Shaping a nanobody against an OmpA family protein

A glutamate stands out on one helix of the target, an OmpA family protein from Pseudomonadota, placing a negative charge among hydrophobic side chains near the edge of a β-sheet. The binder facing it is a 116-residue nanobody. All structures and outcomes here come from computation, and none was measured in an experiment.

The target sequence is: MFVPGQAQVNAKLLPTIAKVANEINEVSGTVRITGHSDNRPIKTREFPDNQTLSEKRAAAVAEVLKSSGATPDRLSVEGKGDTQPLADNATPAGRARNRCVDIVVTQG

The starting nanobody is: EVQLVESGGGLVQAGGSLGLSCSASGLTSSISEMGWYRQAPGKQREFVARIIEGFLRAYADTVKGRFTISRDNAKNTVYLQMNSLKPEDTAVYYCSSVDTGDRKYWGQGTLVTVSS

Predicted complex (target, then binder):
Amino acid sequence: MFVPGQAQVNAKLLPTIAKVANEINEVSGTVRITGHSDNRPIKTREFPDNQTLSEKRAAAVAEVLKSSGATPDRLSVEGKGDTQPLADNATPAGRARNRCVDIVVTQG
Amino acid sequence: EVQLVESGGGLVQAGGSLGLSCSASGLTSSISEMGWYRQAPGKQREFVARIIEGFLRAYADTVKGRFTISRDNAKNTVYLQMNSLKPEDTAVYYCSSVDTGDRKYWGQGTLVTVSS
Repeated sequence: MFVPGQAQVNAKLLPTIAKVANEINEVSGTVRITGHSDNRPIKTREFPDNQTLSEKRAAAVAEVLKSSGATPDRLSVEGKGDTQPLADNATPAGRARNRCVDIVVTQG
Repeated sequence: EVQLVESGGGLVQAGGSLGLSCSASGLTSSISEMGWYRQAPGKQREFVARIIEGFLRAYADTVKGRFTISRDNAKNTVYLQMNSLKPEDTAVYYCSSVDTGDRKYWGQGTLVTVSS
């Protein structure tokens, strides 16, 4: 889980992300890492908007994947801000679900 | 006994949408991952989507942009929203989960048929 308004990956998830890195190395193809945010506005020095926040979230996951052994040249990073909600932004639970990162493996 | 129960399968026309859900019960440990796999007749089971700790989502390339996985951690329920369905999406869809002890569980499957 990401803390609201932050891009740092929760340390308790590092072993799980290491498993994902190993699985990525066992398949061929490219890996697209896409960050998302909830619809709450953000404007801080570090994160002027949700687009930037979501990009930084994806980058943080990619860094953990790389440090866990994923091949860096297979990883691509992007952010979608709040434009692709997973759940209803009207509820706190829905907003928590929208604060996420997608990993898509493009291969056969 | 741990049980995963899928629901929401059925017949839908190409271009249509269908939502699947899967609830886990009988758990002795927390669930770290839940996901969806599918198997078409005569084919190997293939990965569709997985959600890890409620926020890290992985998708097969064949479904990206059309399918969305989500999880309600309070209910140990995973959802798969399937949009822009194609006949090649026809398969038995299986729910899976992995608990914090790395034990993997499977559901019985729910059939999705996409007609042209």

Numbering runs sequentially along each chain, without an antibody scheme. The glutamate is target Glu23, and at the start it forms a salt bridge with binder Arg50, in the CDR2 loop. Further along CDR2, the backbones of Arg57 and Tyr59 hydrogen-bond to the target strand at Val101, Ile103 and Val105. In CDR3, binder Asp102 pairs with target Lys19. This design is the first running best.

In round 1, Ala58Met/Lys104Arg is likely beneficial for binding the target. In CDR2, Ala58 touches only target Ile103, whereas the longer methionine also reaches target Val20, plausibly filling space between strand and helix. Position 104, in CDR3, makes no lasting contact before or after, and binder Tyr59 loses its backbone bond to target Val105. Both replacements are carried forward.

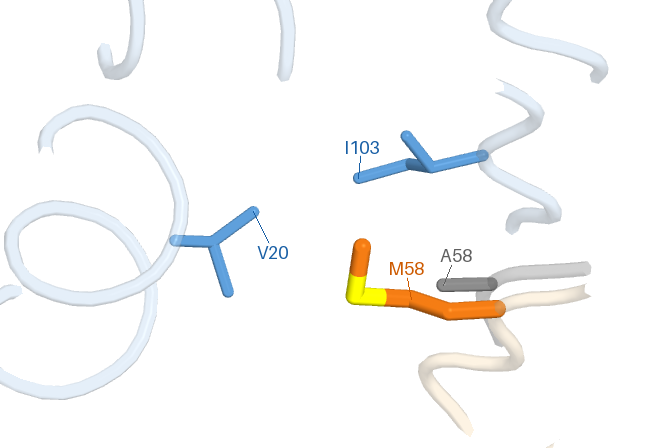
Ala58Met beside target Val20 and Ile103, with the old side chain gray, the new one orange and target residues blue. In every panel, a dashed line is a polar contact in that particular model; some don't hold up in repeat predictions, and the text doesn't count them.

Carrying Asp99Glu in round 2, the binder forms a predicted interaction that roughly matches that of the running best. Neither acid at this CDR3 position engages the target steadily, so the extra methylene probably has little to act on. Asp99 stays.

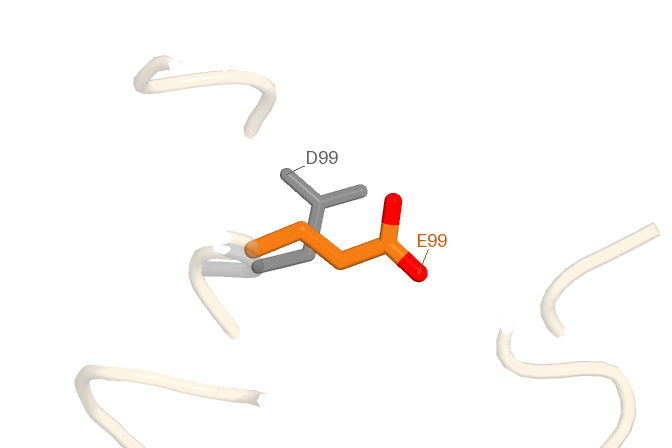
Asp99Glu, with no target residue near enough to be drawn.

In round 3, Arg50Trp within CDR2 is predicted to strongly disfavor binding. Arginine offers a positive charge to target Glu23, while tryptophan is neutral and bulky, and with it the binder can no longer be placed reliably. Either the lost charge or the added bulk could be responsible. Arg50 stays.

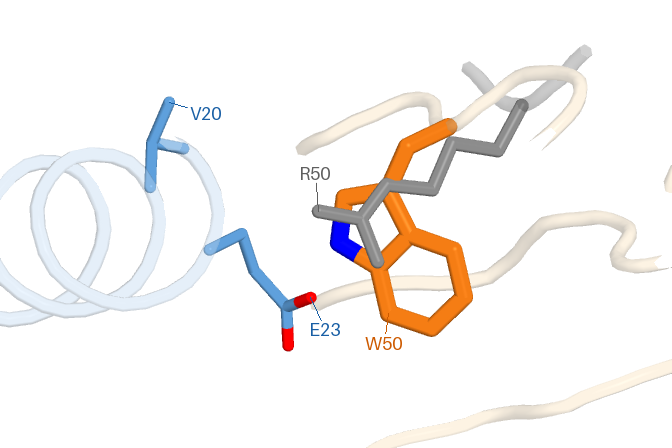
Arg50Trp with target Val20 and Glu23.

In round 4, Phe55Trp/Arg57Lys in CDR2 is likely neutral for binding relative to the running best. Phe55 lies against target Met1, Leu13 and Cys100, and tryptophan extends this to Phe2, Val9, Val61 and Val101. Lys57 keeps the backbone bonds but lacks arginine's salt bridge to target Asp102 and its contact with Leu86. A gain and a loss may cancel, though neither is tested alone. The pair is set aside.

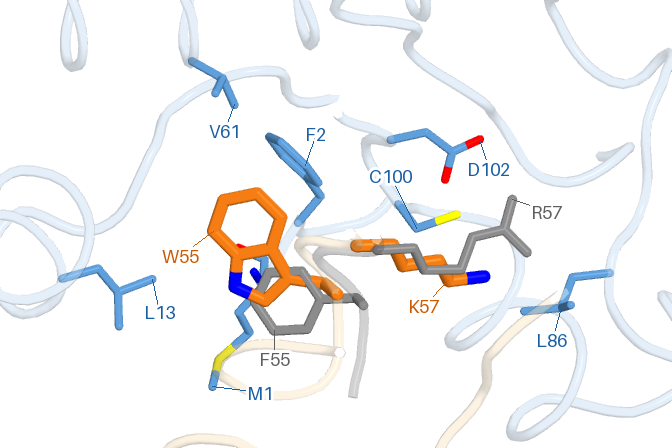
Phe55Trp/Arg57Lys among target Met1, Phe2, Leu13, Val61, Leu86, Cys100 and Asp102.

With Met58Val in round 5, the modelled interaction is weaker than that of the running best. Methionine spans target Val20 and Ile103, but the short, branched valine only grazes Ile103. The binder shifts, and its residues 55 and 57 lose their backbone bonds to target Val101. Reach at position 58 seems to steady the strand pairing, and Met58 stays.

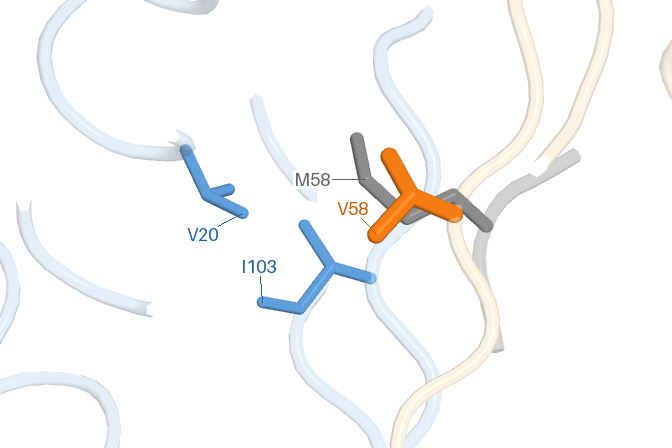
Met58Val with target Val20 and Ile103.

In round 6, Arg50Lys/Phe55Gly/Leu56Ile/Tyr59Arg within CDR2 is predicted to disfavor binding. Lys50 preserves the bridge to target Glu23, Ile56 touches target Met1, Ile17 and Ile103, and Arg59 trades tyrosine's strand contacts for a bridge to target Asp102. Gly55 gives up the ring's packing on target Met1 and Leu13, along with the backbone bond to Val101. That loss is a plausible cause, but it is not isolated. None of these is kept.

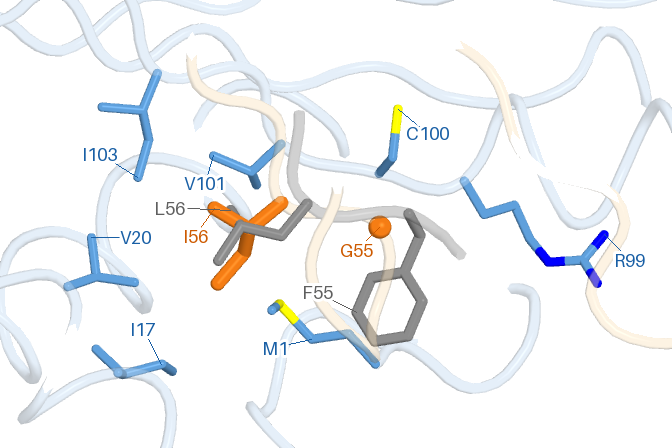
Leu56Ile and Phe55Gly with target Met1, Ile17, Val20, Arg99, Cys100, Val101 and Ile103.

In round 7, Tyr59Leu/Val98Phe/Asp99Glu/Thr100Ala is likely beneficial for binding. Previously idle CDR3 positions now meet the target helix, Phe98 against Lys19 and Ala100 against Pro15, while Glu99 remains unengaged. Leu59 keeps its backbone bond to target Ile103 but leaves Val104. As the binder shifts, its Ile31 settles on target Lys12 and Leu13, and its Tyr37 hydrogen-bonds to Glu23. Broader coverage of the helix may outweigh some lost CDR2 packing. All four replacements enter the running best.

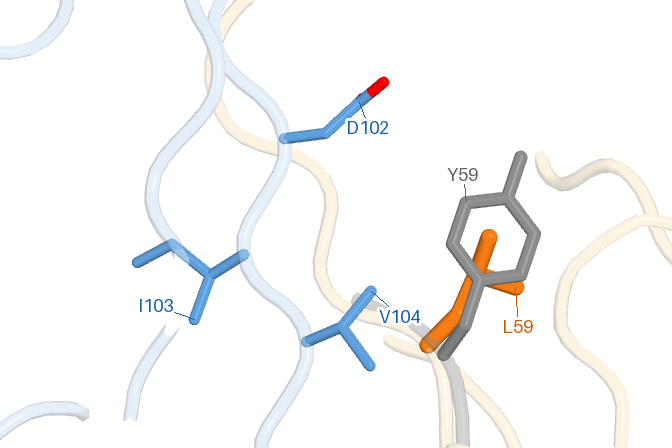
Tyr59Leu with target Asp102, Ile103 and Val104.

Carrying Phe98Val/Ala100Asp in round 8, the binder is expected to interact far more weakly than the running best. Val98 loses the ring's contact with target Lys19, and Asp100 leaves target Pro15 and only brushes Lys19, despite their opposite charges. The binder sits differently altogether, suggesting that these nonpolar contacts help orient it. Both replacements are dropped.

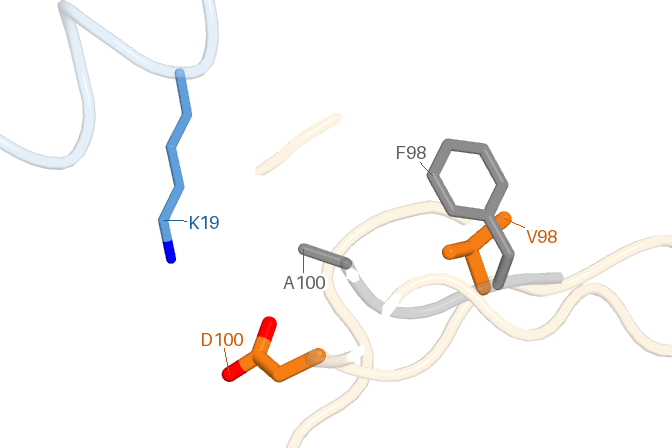
Phe98Val/Ala100Asp near target Lys19, with the old binder laid onto the new pose.

In round 9, Ile31Val/Gly54Lys/Leu56Val/Phe98Val, spread across the binding loops, strongly disfavors binding in the prediction. Each valine is smaller than the residue it replaces: positions 31 and 98 lose the helix, and position 56 keeps target Ile103 but loses Ile17 and Val101. Lys54 also brings a positive charge near target Arg97, and the binder shifts. Thinner packing and repulsion may both contribute. The running best stands.

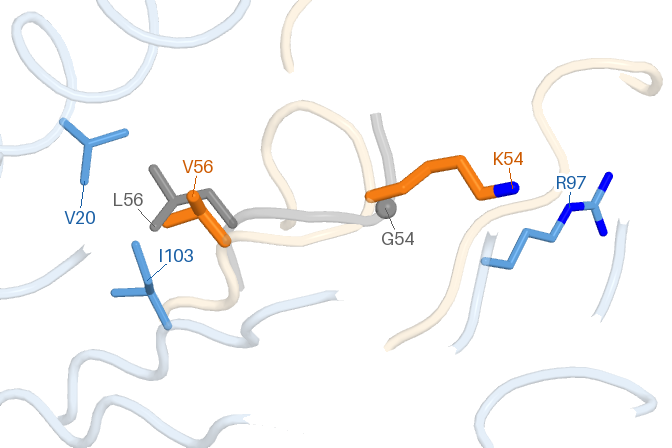
Leu56Val and Gly54Lys with target Val20, Arg97 and Ile103, the old binder laid onto the new pose.

In round 10, Ser30Val/Ile31Thr/Phe55Ile/Phe98Trp is likely very detrimental to binding. Ser30 in CDR1 has no steady partner, but Ile31, Phe55 and Phe98 all rest against the target in the running best. The variant has no trustworthy placement, so its contacts cannot show which replacement is at fault. It is discarded.

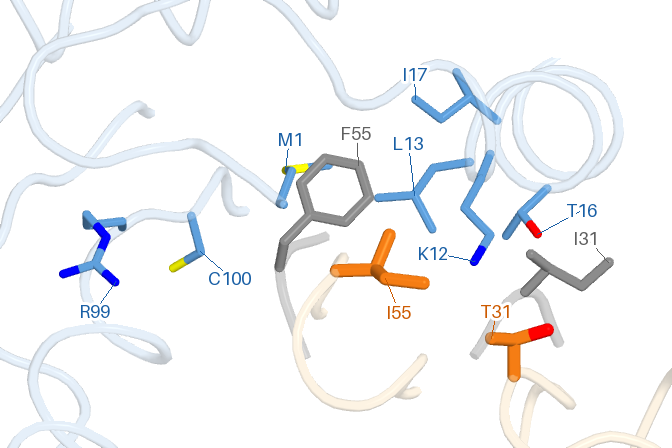
Phe55Ile and Ile31Thr with target Met1, Lys12, Leu13, Thr16, Ile17, Arg99 and Cys100.

With Phe55Leu in round 11, the computed interaction is far weaker than that of the running best. Leucine still touches target Met1, Phe2 and Leu13 and keeps the backbone bond to Val101, but misses Ile17. Binder Ile31 and Tyr37 also lose their helix contacts. Hydrophobicity alone appears insufficient here, and the pocket seems to need the size and flat face of an aromatic ring. Phe55 stays.

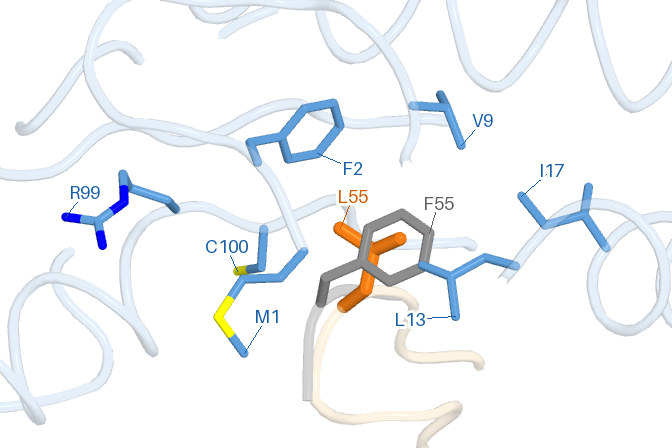
Phe55Leu among target Met1, Phe2, Val9, Leu13, Ile17, Arg99 and Cys100.

In round 12, Phe98Val within CDR3 is predicted to strongly disfavor binding. The contact with target Lys19 disappears, the binder shifts, and its Ile31 and Tyr37 lose the contacts gained in round 7. This reversal isolates Phe98 as an important part of that earlier set. A lysine has a long hydrocarbon stem, and a ring lying along it may brace the binder against the helix. Phe98 stays.

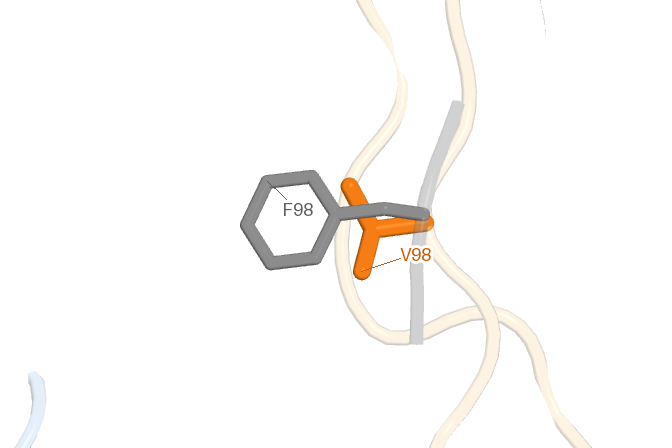
Phe98Val, with the old binder laid onto the new pose and no target residue near enough to be drawn.

In round 13, Glu33Ala in CDR1 is likely highly beneficial for binding. Glu33 only skims target Thr16 and Val20, and alanine only skims Thr16, so direct contacts explain little. Elsewhere, the binder's framework draws in, with Tyr37 against target Glu23 and Phe47 against Glu23 and Val27, although binder Arg104 loses a bridge it had formed to Glu23. Removing an acid near the target's glutamate plausibly relieves repulsion or the cost of burying a charge. Ala33 is carried forward.

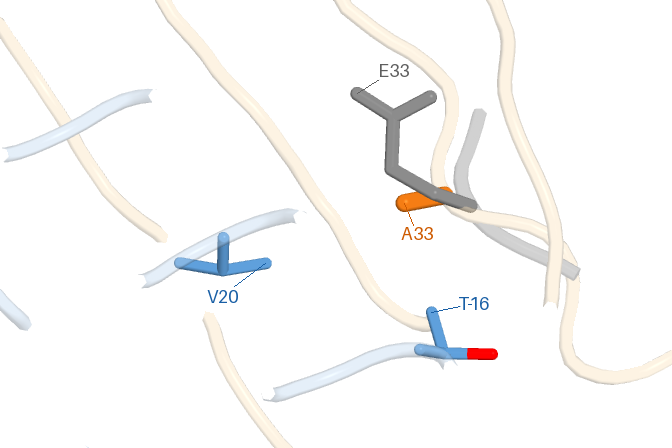
Glu33Ala with target Thr16 and Val20.

Carrying Gly54Leu/Arg57Trp/Phe98Tyr/Gly101Trp in round 14, the binder forms a weaker predicted interaction than the running best. Leu54 gains a backbone hydrogen bond to target Arg97, and Tyr98 keeps target Lys19 while exchanging Val20 for Glu23. Trp57 packs widely but cannot form arginine's salt bridge to target Asp102, and Trp101 loses glycine's backbone bond to Lys19. Binder Glu53 also loses its bridge to Arg97, and Ile31 leaves the helix. The added bulk apparently fails to repay these losses, and the set is dropped.

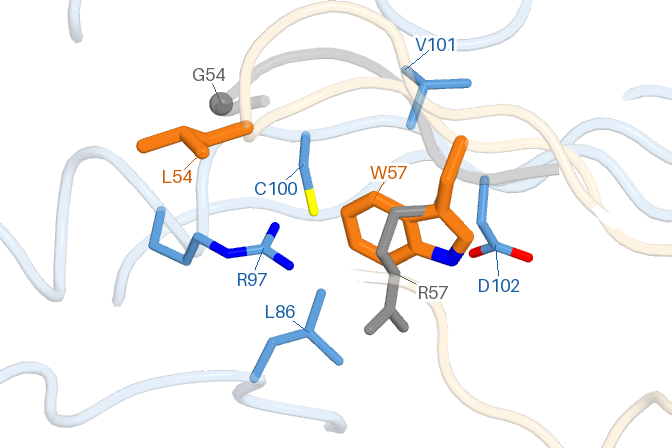
Arg57Trp and Gly54Leu with target Leu86, Arg97, Cys100, Val101 and Asp102.

In round 15, Arg50Phe within CDR2 is expected to strongly disfavor binding. The salt bridge to target Glu23 vanishes, the ring finds no steady partner, and binder Phe47 loses its packing. Binder Arg104 pairs with Glu23 instead, apparently without compensating. Together with round 3, this suggests that the positive charge belongs at position 50. Arg50 stays.

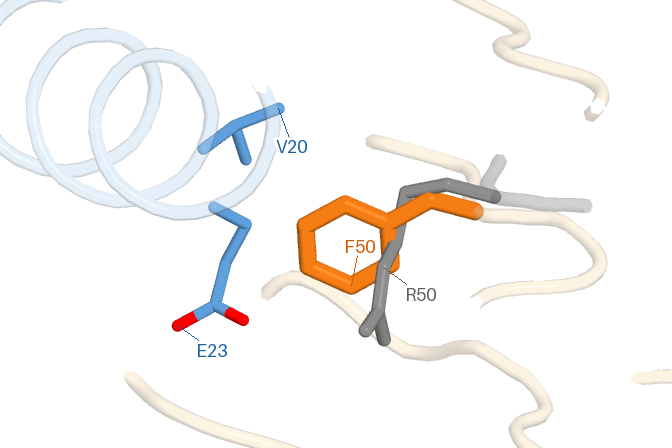
Arg50Phe with target Val20 and Glu23.

In round 16, Leu56Gln in CDR2 is likely very detrimental to binding. Leucine lies on target Val101 and Ile103, whereas glutamine touches Met1 and hydrogen-bonds to the Val101 backbone. Binder Ile31 loses its helix contacts, though others appear nearby. A polar amide seems a poor exchange for hydrocarbon on this nonpolar surface, even when it finds a hydrogen bond. Leu56 stays.

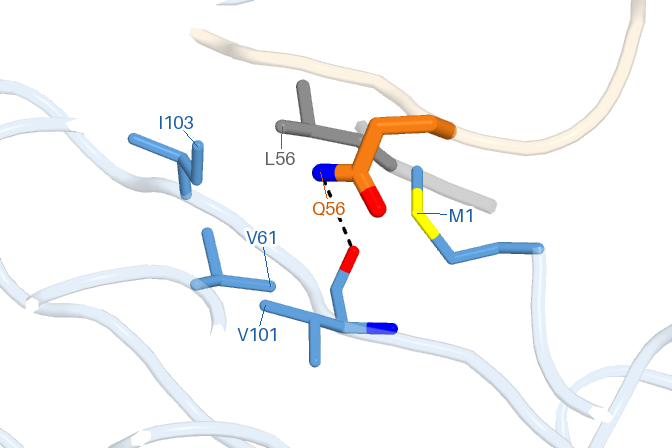
Leu56Gln with target Met1, Val61, Val101 and Ile103.

The overall best is the design from round 13, carrying Glu33Ala/Ala58Met/Tyr59Leu/Val98Phe/Asp99Glu/Thr100Ala/Lys104Arg. It is predicted to bind far better than the start, and its interface is modelled with confidence.

Its sequence is: EVQLVESGGGLVQAGGSLGLSCSASGLTSSISAMGWYRQAPGKQREFVARIIEGFLRMLADTVKGRFTISRDNAKNTVYLQMNSLKPEDTAVYYCSSFEAGDRRYWGQGTLVTVSS

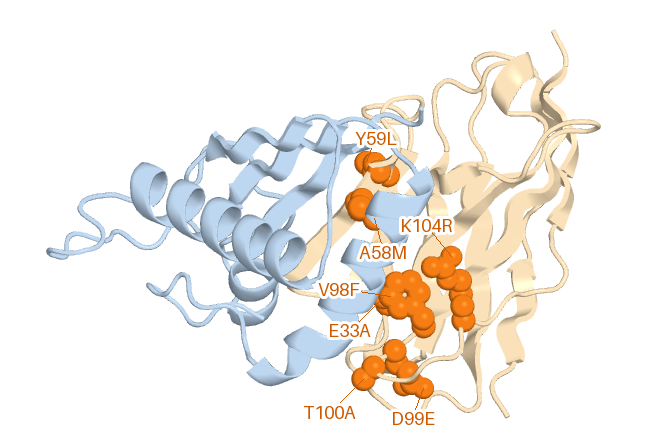
The whole final complex, with the target pale blue, the binder pale orange and side chains that differ from the start as orange spheres.

Against this target, the predictions favor a binder that pairs with the exposed strand through the backbone of CDR2 while covering the neighboring helix. They favor an aromatic ring at binder position 55, in the pocket around target Met1, Phe2, Leu13 and Ile17, a nonpolar leucine at 56 over Val101 and Ile103, and a long methionine at 58 between strand and helix. Along the helix, they favor a positive side chain at 50 facing target Glu23, a small neutral one at 33, and phenylalanine at 98 against target Lys19. Binder Ile31, Arg57 and Ala100 supply further contacts, although none is tested alone.

The predictions argue against an acid at 33, aromatic rings at 50, a polar side chain at 56, and smaller side chains at 55, 58 or 98. They also caution against adding bulk at the expense of existing salt bridges and hydrogen bonds.